# Reading a protein interface, one candidate at a time

How can a small helical protein grip a surface where exposed aromatic rings lie among charged side chains? Rings favor burial, while charges pay a price for leaving water. This is the problem posed by the polymerase beta nucleotidyltransferase domain-containing protein of Syntrophomonas wolfei. All structures and binding changes here come from computer prediction, not measurement.

Target sequence: MSTGLSEDILIQAVRLLPEEVYPDIYNYLNTLAEQLELQMPTIEDIKTQFRPVLEKYNISKAYLFGSYARGDHTIKSDIDIQILPLEGQAYLSFDEEFKLTKELNNISKIKVSVVQDDLKERVQKRVMEERVLIYER

Starting binder, 76 residues: SEEERFQRILADFQRQAKNFVKMVEEEGEDPLEQIPYIQKKTKAYIVRYKLSKDQQVILRKAGQVAIDALIEIELQ

Backbone model:
């Protein structure tokens, strides 16, 4: 979120508002603070949030794997996604994968890691056991 | 043959890396921030195609060409 808003600008905005609305502002900020402290996305949140971005690319399927798929993620965990090309088509190019990854990271508060078919054999076995389908064209 | 297979893989990597560098320049992305991406794709190709140690050296040199090009964009 690159809004150009700063703490100083937000303070100026609050100062221009009538004091009668300050309790409403305070309650909204409390709600946001609570949400941010509890805000690790669920798998359903990830599906809903990422679908509009994934649809823009020639992807047949996307799978969540890693700690978010297992449910043992922490505040430091990345969201790990494996993507597959359309049947019979080449993998996404460097440009396409980069742009996709950047767009996902622009909308996600959690760092998103995208891979195609470049997982080592041990990692691929684990991915196959734990992965969760999050997008299918 | 194996040599022909590797040369196709190398040519594909070089073409994609060159196109990526051009995209970084044309779209105004920060060139230095993209160096880790080239390193990632170099490693991905080693894994994907199970490259030998000698082939890995050649591929890493091709990756360095792309990294050097990114540095040149930063310096202009």
């Amino acid at each position: 979120m690159s809004t150009g808003l700063s703490e100083d600008i937000l303070i100026q905005a609050v100062r221009l508002l009538p004091e009668e609305v300050y309790p409403d502002i305070y309650n909204y900020l409390n709600t946001l603070a609570e949400q941010l402290e509890l805000q690790m996305p669920t798998i359903e949140d990830i599906k809903t949030q990422f679908r509009p971005v994934l649809e823009k690319y020639n992807i047949s399927k996307a799978y969540l794997f890693g700690s978010y798929a297992r449910g043992d993620h922490t505040i430091k965990s990345d969201i790990d996604i494996q993507i597959l090309p359309l049947e019979g088509q080449a993998y996404l190019s460097f440009d396409e994968e980069f742009k996709l990854t950047k767009e996902l990271n622009n909308i996600s508060k959690i760092k998103v890691s995208v891979v195609q078919d470049d997982l080592k054999e041990r990692v691929q076995k684990r991915v196959m056991e734990e992965r969760v389908l999050i997008y299918e064209r | 043959s194996e040599e022909e297979r590797f040369q196709r893989i190398l040519a594909d990597f070089q073409r994609q890396a060159k196109n990526f560098v051009k995209m970084v320049e044309e779209e105004g992305e920060d060139p230095l921030e993209q160096i880790p991406y080239i390193q990632k794709k170099t490693k991905a190709y080693i894994v994907r195609y199970k490259l030998s140690k000698d082939q890995q050296v050649i591929l890493r040199k091709a990756g360095q060409v792309a990294i050097d090009a990114l540095i040149e964009i930063e310096l202009q």

Each candidate mutates the current lead, initially this starting binder, and is judged against it.

## 1. Met23Gly and Glu29Leu

Binder Met23, in helix 1, packs against target Asp95 and Phe98; loop residue Glu29 touches Phe98 and pairs with target Lys102. How do Met23Gly and Glu29Leu together affect affinity?

Result: Predicted affinity decreases. Leu29 still meets Phe98 but cannot form the salt bridge, and Gly23 makes no lasting contact. Either loss could be responsible.

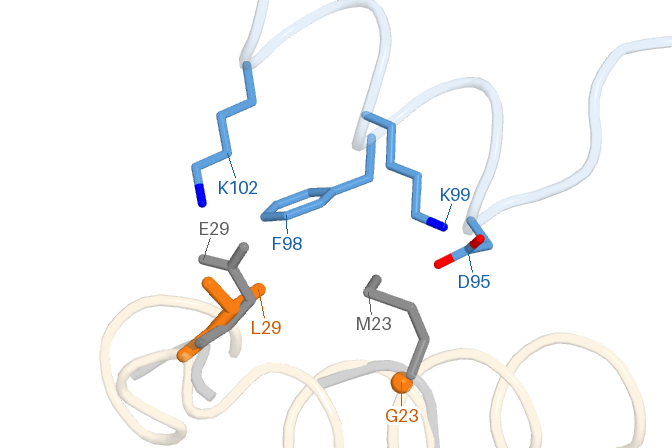
Met23Gly and Glu29Leu near target Asp95, Phe98, Lys99 and Lys102, with old side chains gray, new ones orange and target residues blue. Each close-up shows one of several predicted models, with close polar atoms joined by dashes; the text goes by what most predictions agree on, which may be fewer bonds.

## 2. Gln34Trp

Binder Gln34, in helix 2, rests on target Phe98. Is the Gln34Trp variant a tighter or looser binder?

Result: Looser, by prediction. Tryptophan also rests on Phe98, so its extra bulk apparently buys nothing.

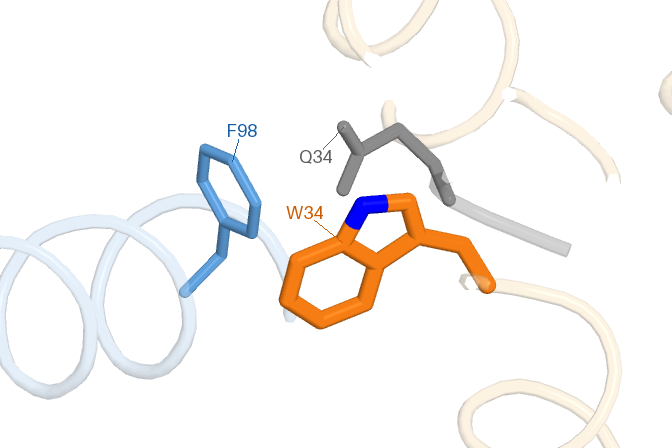
Gln34Trp beside target Phe98.

## 3. Gln16Met

In helix 1, binder Gln16 lies against target Ser93 and Phe94 and hydrogen-bonds to the Phe94 backbone. Is Gln16Met worth making?

Result: Probably not; binding is predicted to fall sharply. Methionine keeps the packing but loses the hydrogen bond, which likely anchors this helix. Binder Val47 also leaves target Asp118.

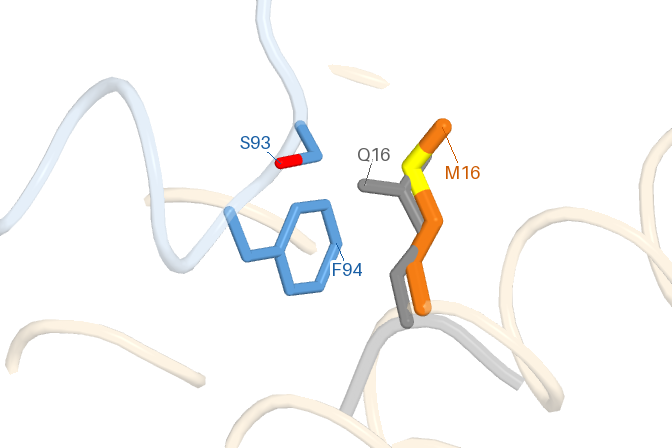
Gln16Met with target Ser93 and Phe94.

## 4. Lys41Glu

Binder Lys41, in helix 2, touches target Phe94 and forms a salt bridge with Glu97. What verdict does Lys41Glu earn?

Result: Unfavorable; modelled binding goes down. Glu41 still touches Phe94 but sets a negative charge beside Glu97, probably causing repulsion. Binder Arg48 switches its salt bridge from target Asp117 to Asp118.

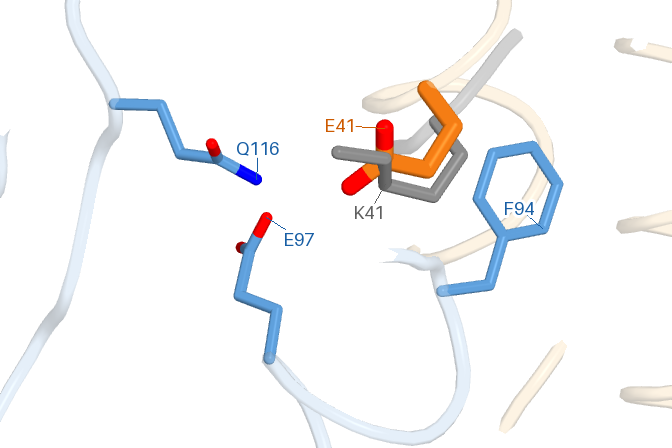
Lys41Glu with target Phe94, Glu97 and Gln116.

## 5. Phe13Val and Ala17Trp

In helix 1, binder Phe13 packs against target Phe94, which binder Ala17 only grazes. How would Phe13Val with Ala17Trp change engagement?

Result: Predicted engagement weakens. Trp17 reaches Phe94 as Val13 withdraws, but binder Tyr37 loses its packing there, and binder Lys40 loses its bonds to target Glu97 and Val114. Relocating the bulk may unsettle helix 2, despite a new salt bridge from binder Lys41 to target Asp118.

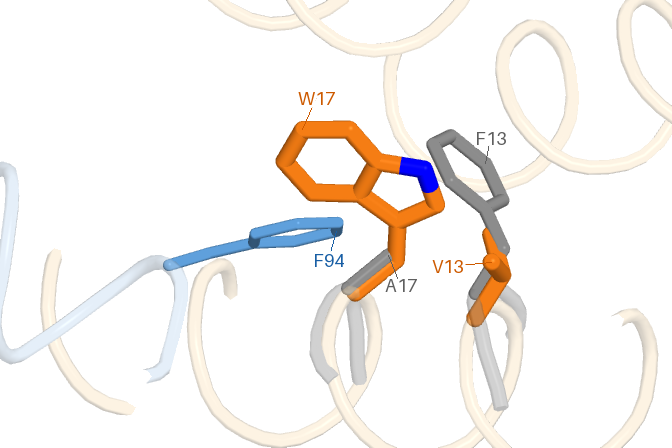
Phe13Val and Ala17Trp around target Phe94.

## 6. Lys41Gln

Binder Lys41 lies on target Phe94 and pairs with Glu97. Is the Lys41Gln variant predicted to bind more strongly?

Result: Yes, it appears to, and it becomes the current lead. Gln41 keeps the Phe94 contact and hydrogen-bonds to Glu97. Binder Tyr37 gains a bond to the target Phe98 backbone, while binder Arg48 releases target Asp117. A neutral amide may satisfy Glu97 at less cost than burying a charge beside a ring.

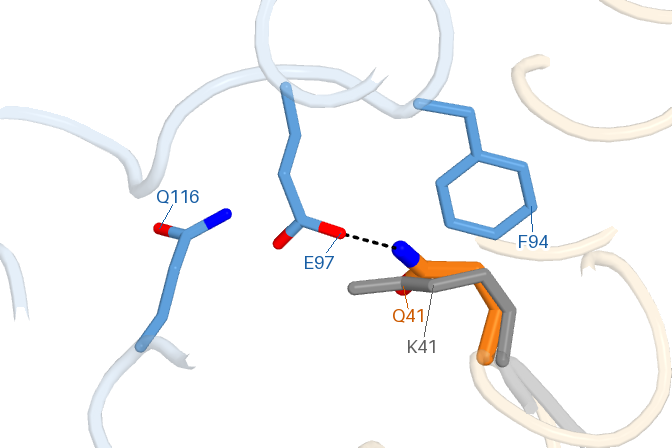
Lys41Gln with target Phe94, Glu97 and Gln116.

## 7. Lys40Leu

In helix 2, binder Lys40 pairs with target Glu97 and hydrogen-bonds to the Val114 backbone. What does Lys40Leu do to affinity?

Result: Computed affinity decreases. Leucine finds no steady partner, and binder Tyr37 loses a hydrogen bond to Glu97. This spot seems to need lysine's reach and charged tip.

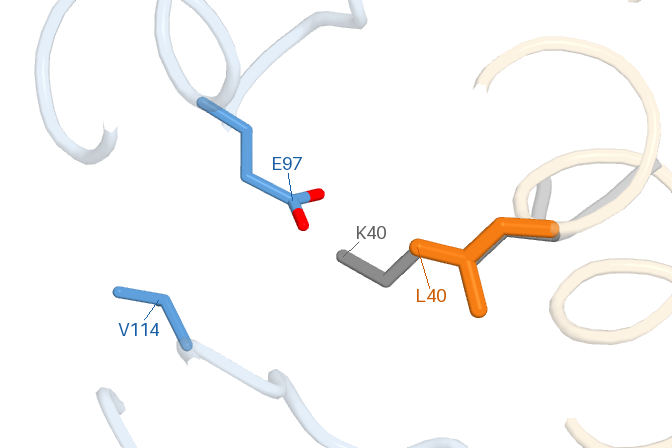
Lys40Leu near target Glu97 and Val114.

## 8. Ala17Leu and Ala44Pro

Binder Ala17 skims target Phe94, and Ala44, in helix 2, sits against target Asp118. Do Ala17Leu and Ala44Pro make binding tighter or looser?

Result: Much looser, by prediction. Leu17 reaches Phe94, but Pro44 hardly meets Asp118, and binder Lys40 and Gln41 each lose a hydrogen bond. Proline plausibly distorts the helix, though its effect is not isolated.

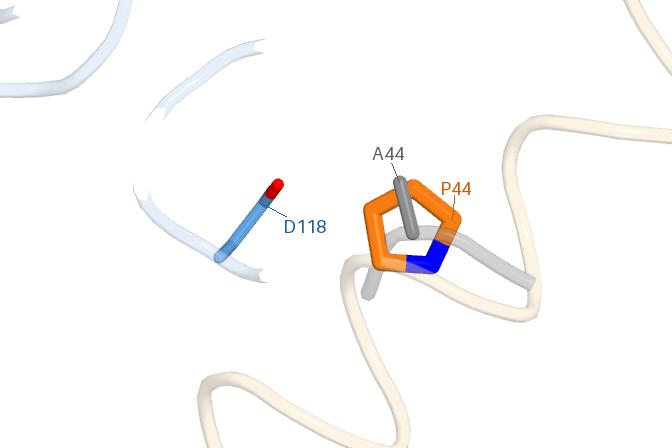
Ala44Pro beside target Asp118.

## 9. Ala44Met and Val47Leu

Binder Ala44 contacts target Asp118; binder Val47, a turn further on, contacts the target loop of Asp118, Leu119 and Lys120. Is Ala44Met with Val47Leu worthwhile?

Result: Probably not; a fall in binding is expected. Met44 stays on Asp118, but Leu47 retains only a glancing contact with it. The two larger side chains may hold the loop away.

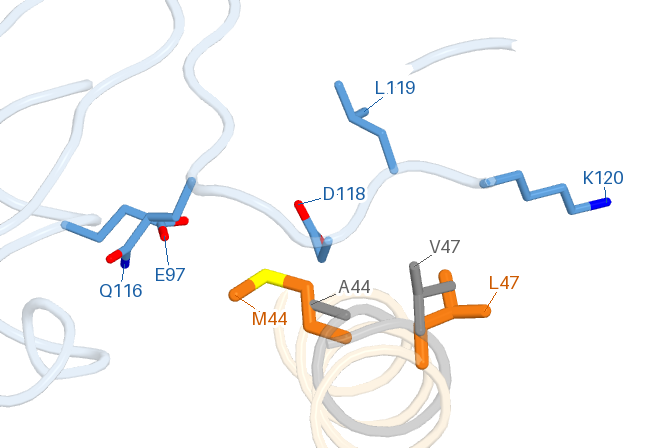
Ala44Met and Val47Leu with target Glu97, Gln116, Asp118, Leu119 and Lys120.

## 10. Tyr49Ile

Binder Tyr49 just brushes target Tyr91 from helix 2. What is the verdict on Tyr49Ile?

Result: Very unfavorable; predicted binding drops steeply. Isoleucine has no stable target contact, but losing so faint a touch does not explain the size of the drop.

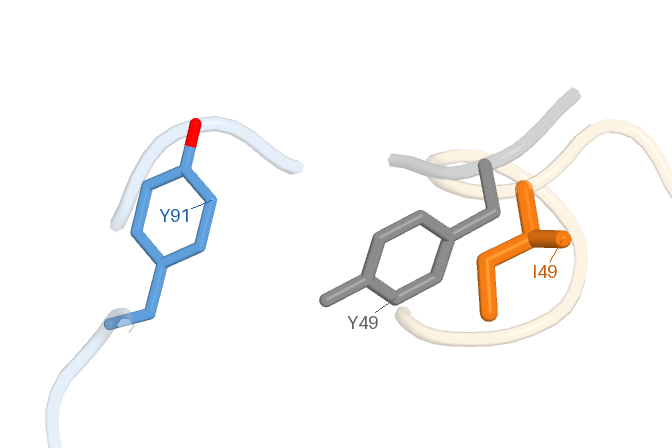
Tyr49Ile near target Tyr91.

## 11. Val47Asn

Binder Val47 leans on target Asp118, Leu119 and Lys120. How would Val47Asn change engagement?

Result: Modelled engagement strengthens, making this the current lead. Asn47 keeps Leu119 and Lys120 and hydrogen-bonds to the Asp118 backbone, suggesting that the loop suits a compact polar partner. Binder Arg48 gains packing on Asp118, although binder Glu27 loses its salt bridge to target Lys99.

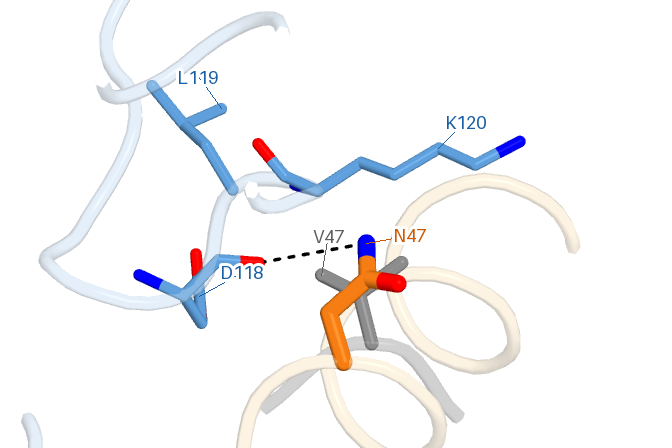
Val47Asn with target Asp118, Leu119 and Lys120.

## 12. Met23Phe and Thr42Val

Binder Met23 touches target Asp95 and Phe98, while Thr42, in helix 2, has no regular target contact. Are Met23Phe and Thr42Val together predicted to bind more strongly?

Result: No, the variant appears far weaker. Phe23 adds target Lys99 to its contacts, and Val42 makes none. Binder Arg48 trades its salt bridge with target Asp118 for a bond to the Asp117 backbone, hinting at a shifted fit that either mutation could cause.

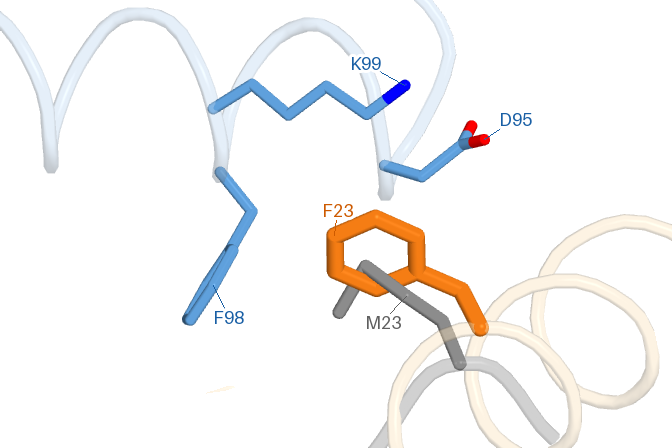
Met23Phe with target Asp95, Phe98 and Lys99.

## 13. Gln34Arg

Binder Gln34 packs against target Phe98. What effect does Gln34Arg have on affinity?

Result: Predicted affinity decreases. Arg34 keeps that contact, but binder Glu29 comes off Phe98 and binder Ala44 off target Asp118. As with tryptophan, a larger residue may fit poorly here.

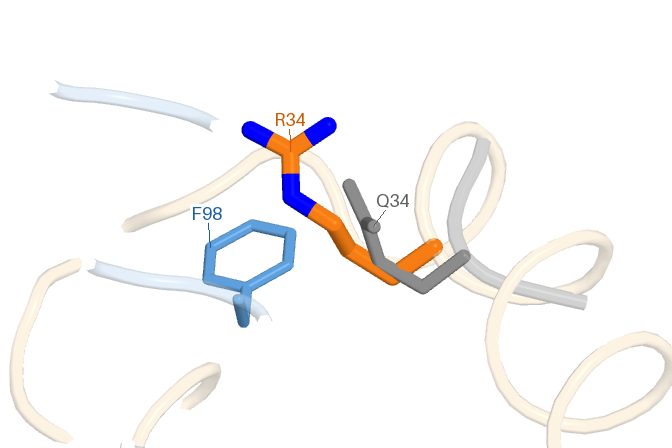
Gln34Arg beside target Phe98.

## 14. Tyr37His

From helix 2, binder Tyr37 packs against target Phe94, Glu97 and Phe98, hydrogen-bonding to Glu97 and to both phenylalanine backbones. Is Tyr37His tighter or looser?

Result: Far looser, by prediction. The variant has no reliable docked arrangement, so its contacts cannot be read. Histidine is presumably too short to replace tyrosine's ring and hydroxyl.

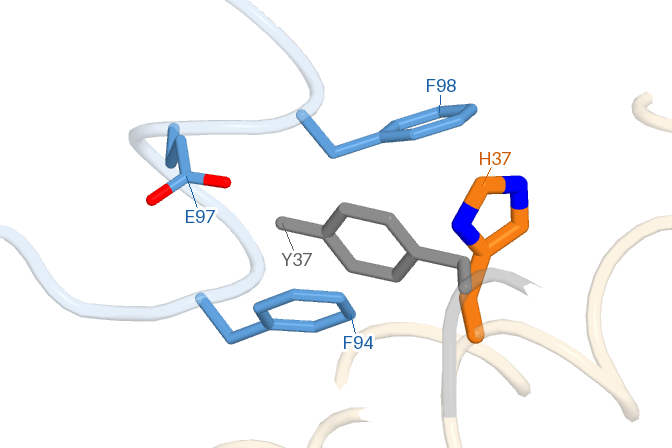
Tyr37His with target Phe94, Glu97 and Phe98.

## 15. Tyr45Phe and Leu75Asn

Binder Tyr45, in helix 2, packs against target Phe94; binder Leu75, in helix 3, makes no sustained target contact. Are Tyr45Phe and Leu75Asn worth making?

Result: Probably, yes. A gain in binding is predicted, and both join the current lead. Phe45 still meets Phe94, and Asn75 still lacks a target partner. Shedding a hydroxyl might ease burial, but the contacts neither explain the gain nor show which mutation earns it.

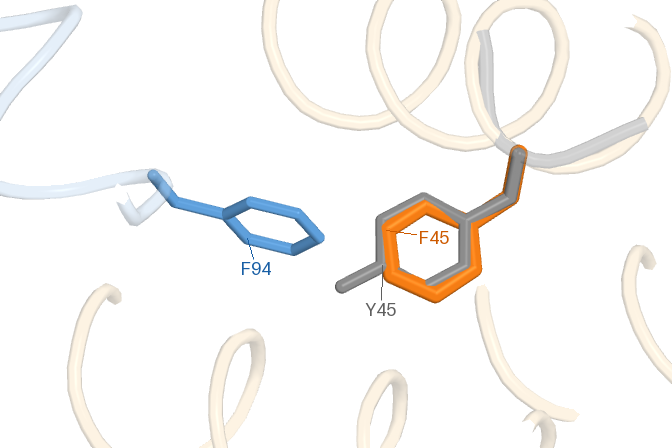
Tyr45Phe beside target Phe94.

## 16. Glu29Lys and Ala44Leu

Binder Glu29 touches target Phe98 and pairs with Lys102; binder Ala44 now only grazes target Asp118. What verdict suits Glu29Lys with Ala44Leu?

Result: Strongly unfavorable; computed binding falls a long way. Lys29 keeps Phe98 but faces Lys102 with a like charge. Leu44 adds no contact, and binder Asn47 loses target Leu119. Repulsion and crowding may both contribute.

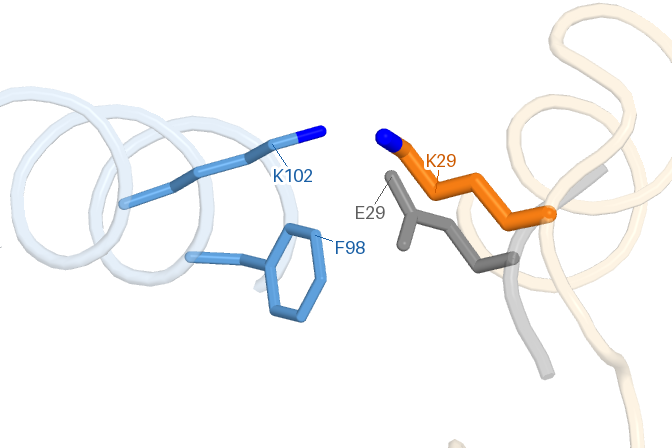
Glu29Lys with target Phe98 and Lys102.

## 17. Gln41Asn and Arg48Lys

Binder Gln41 touches target Phe94 and hydrogen-bonds to Glu97. Binder Arg48, in helix 2, touches target Tyr91 and pairs with Asp118. How would Gln41Asn with Arg48Lys change engagement?

Result: Predicted engagement weakens greatly, and the binder's placement becomes uncertain. Both mutations keep the general chemistry but shorten the reach, so either could leave a partner unsatisfied.

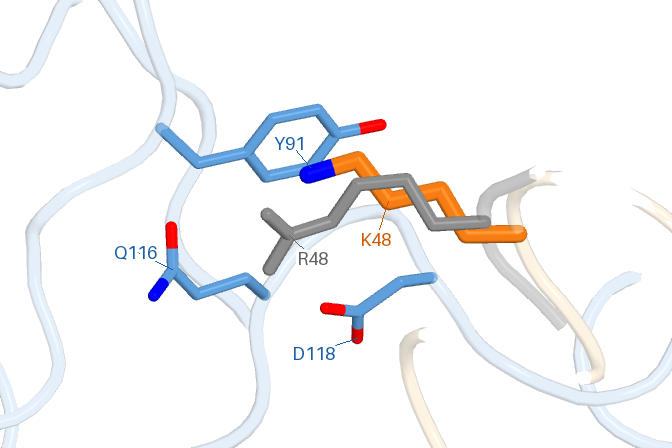
Arg48Lys, laid onto the earlier design's pose, with target Tyr91, Gln116 and Asp118.

## 18. Lys40Phe and Arg48Tyr

Binder Lys40 bonds to target Glu97 and Val114, and binder Arg48 contacts target Tyr91 and Asp118. Is Lys40Phe with Arg48Tyr predicted to bind more strongly?

Result: No, it appears much weaker, with no dependable binding geometry. Removing both positive charges that pair with these acids is a likely cause.

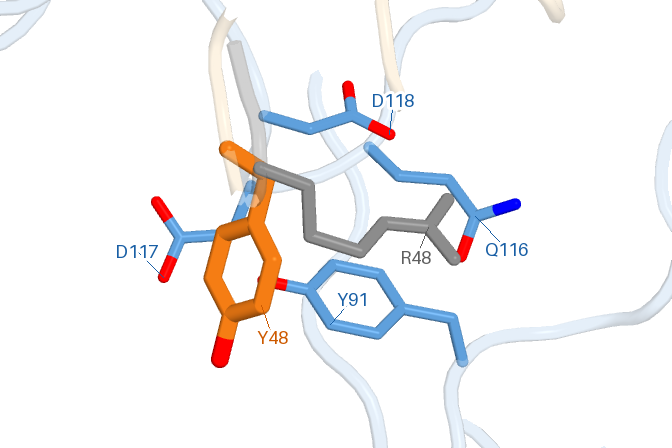
Arg48Tyr, laid onto the earlier design's pose, with target Tyr91, Gln116, Asp117 and Asp118.

## What the target wants

The best design is candidate 15, carrying Lys41Gln, Tyr45Phe, Val47Asn and Leu75Asn. It is predicted to bind far better than the start, with a confidently modelled interface.

Final binder: SEEERFQRILADFQRQAKNFVKMVEEEGEDPLEQIPYIQKQTKAFINRYKLSKDQQVILRKAGQVAIDALIEIENQ

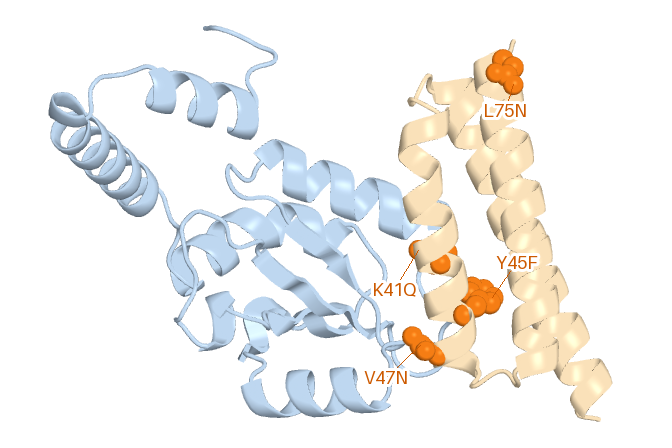
The final complex, with the target pale blue, the binder pale orange and side chains that differ from the start as orange spheres.

The predictions favor covering the target's two phenylalanines: Phe94 with binder Phe13, Phe20, Tyr37 and Phe45, and Phe98 with binder Phe20, Met23, Glu29, Gln34 and Tyr37. They also favor hydrogen bonds to the target backbone, from binder Gln16, Tyr37, Lys40 and Asn47.

Around the rings, binder Lys40 and neutral Gln41 suit target Glu97. Binder Glu29 meets target Lys102 and binder Arg48 meets target Asp118, though those two positions change only alongside others.

The predictions disfavor replacing these polar side chains with hydrophobic ones, facing like charges, enlarging binder position 34 and shortening Tyr37. Binder Tyr49 is best kept despite its faint contact, and position 44 is probably best left small, since every paired mutation involving it fares worse.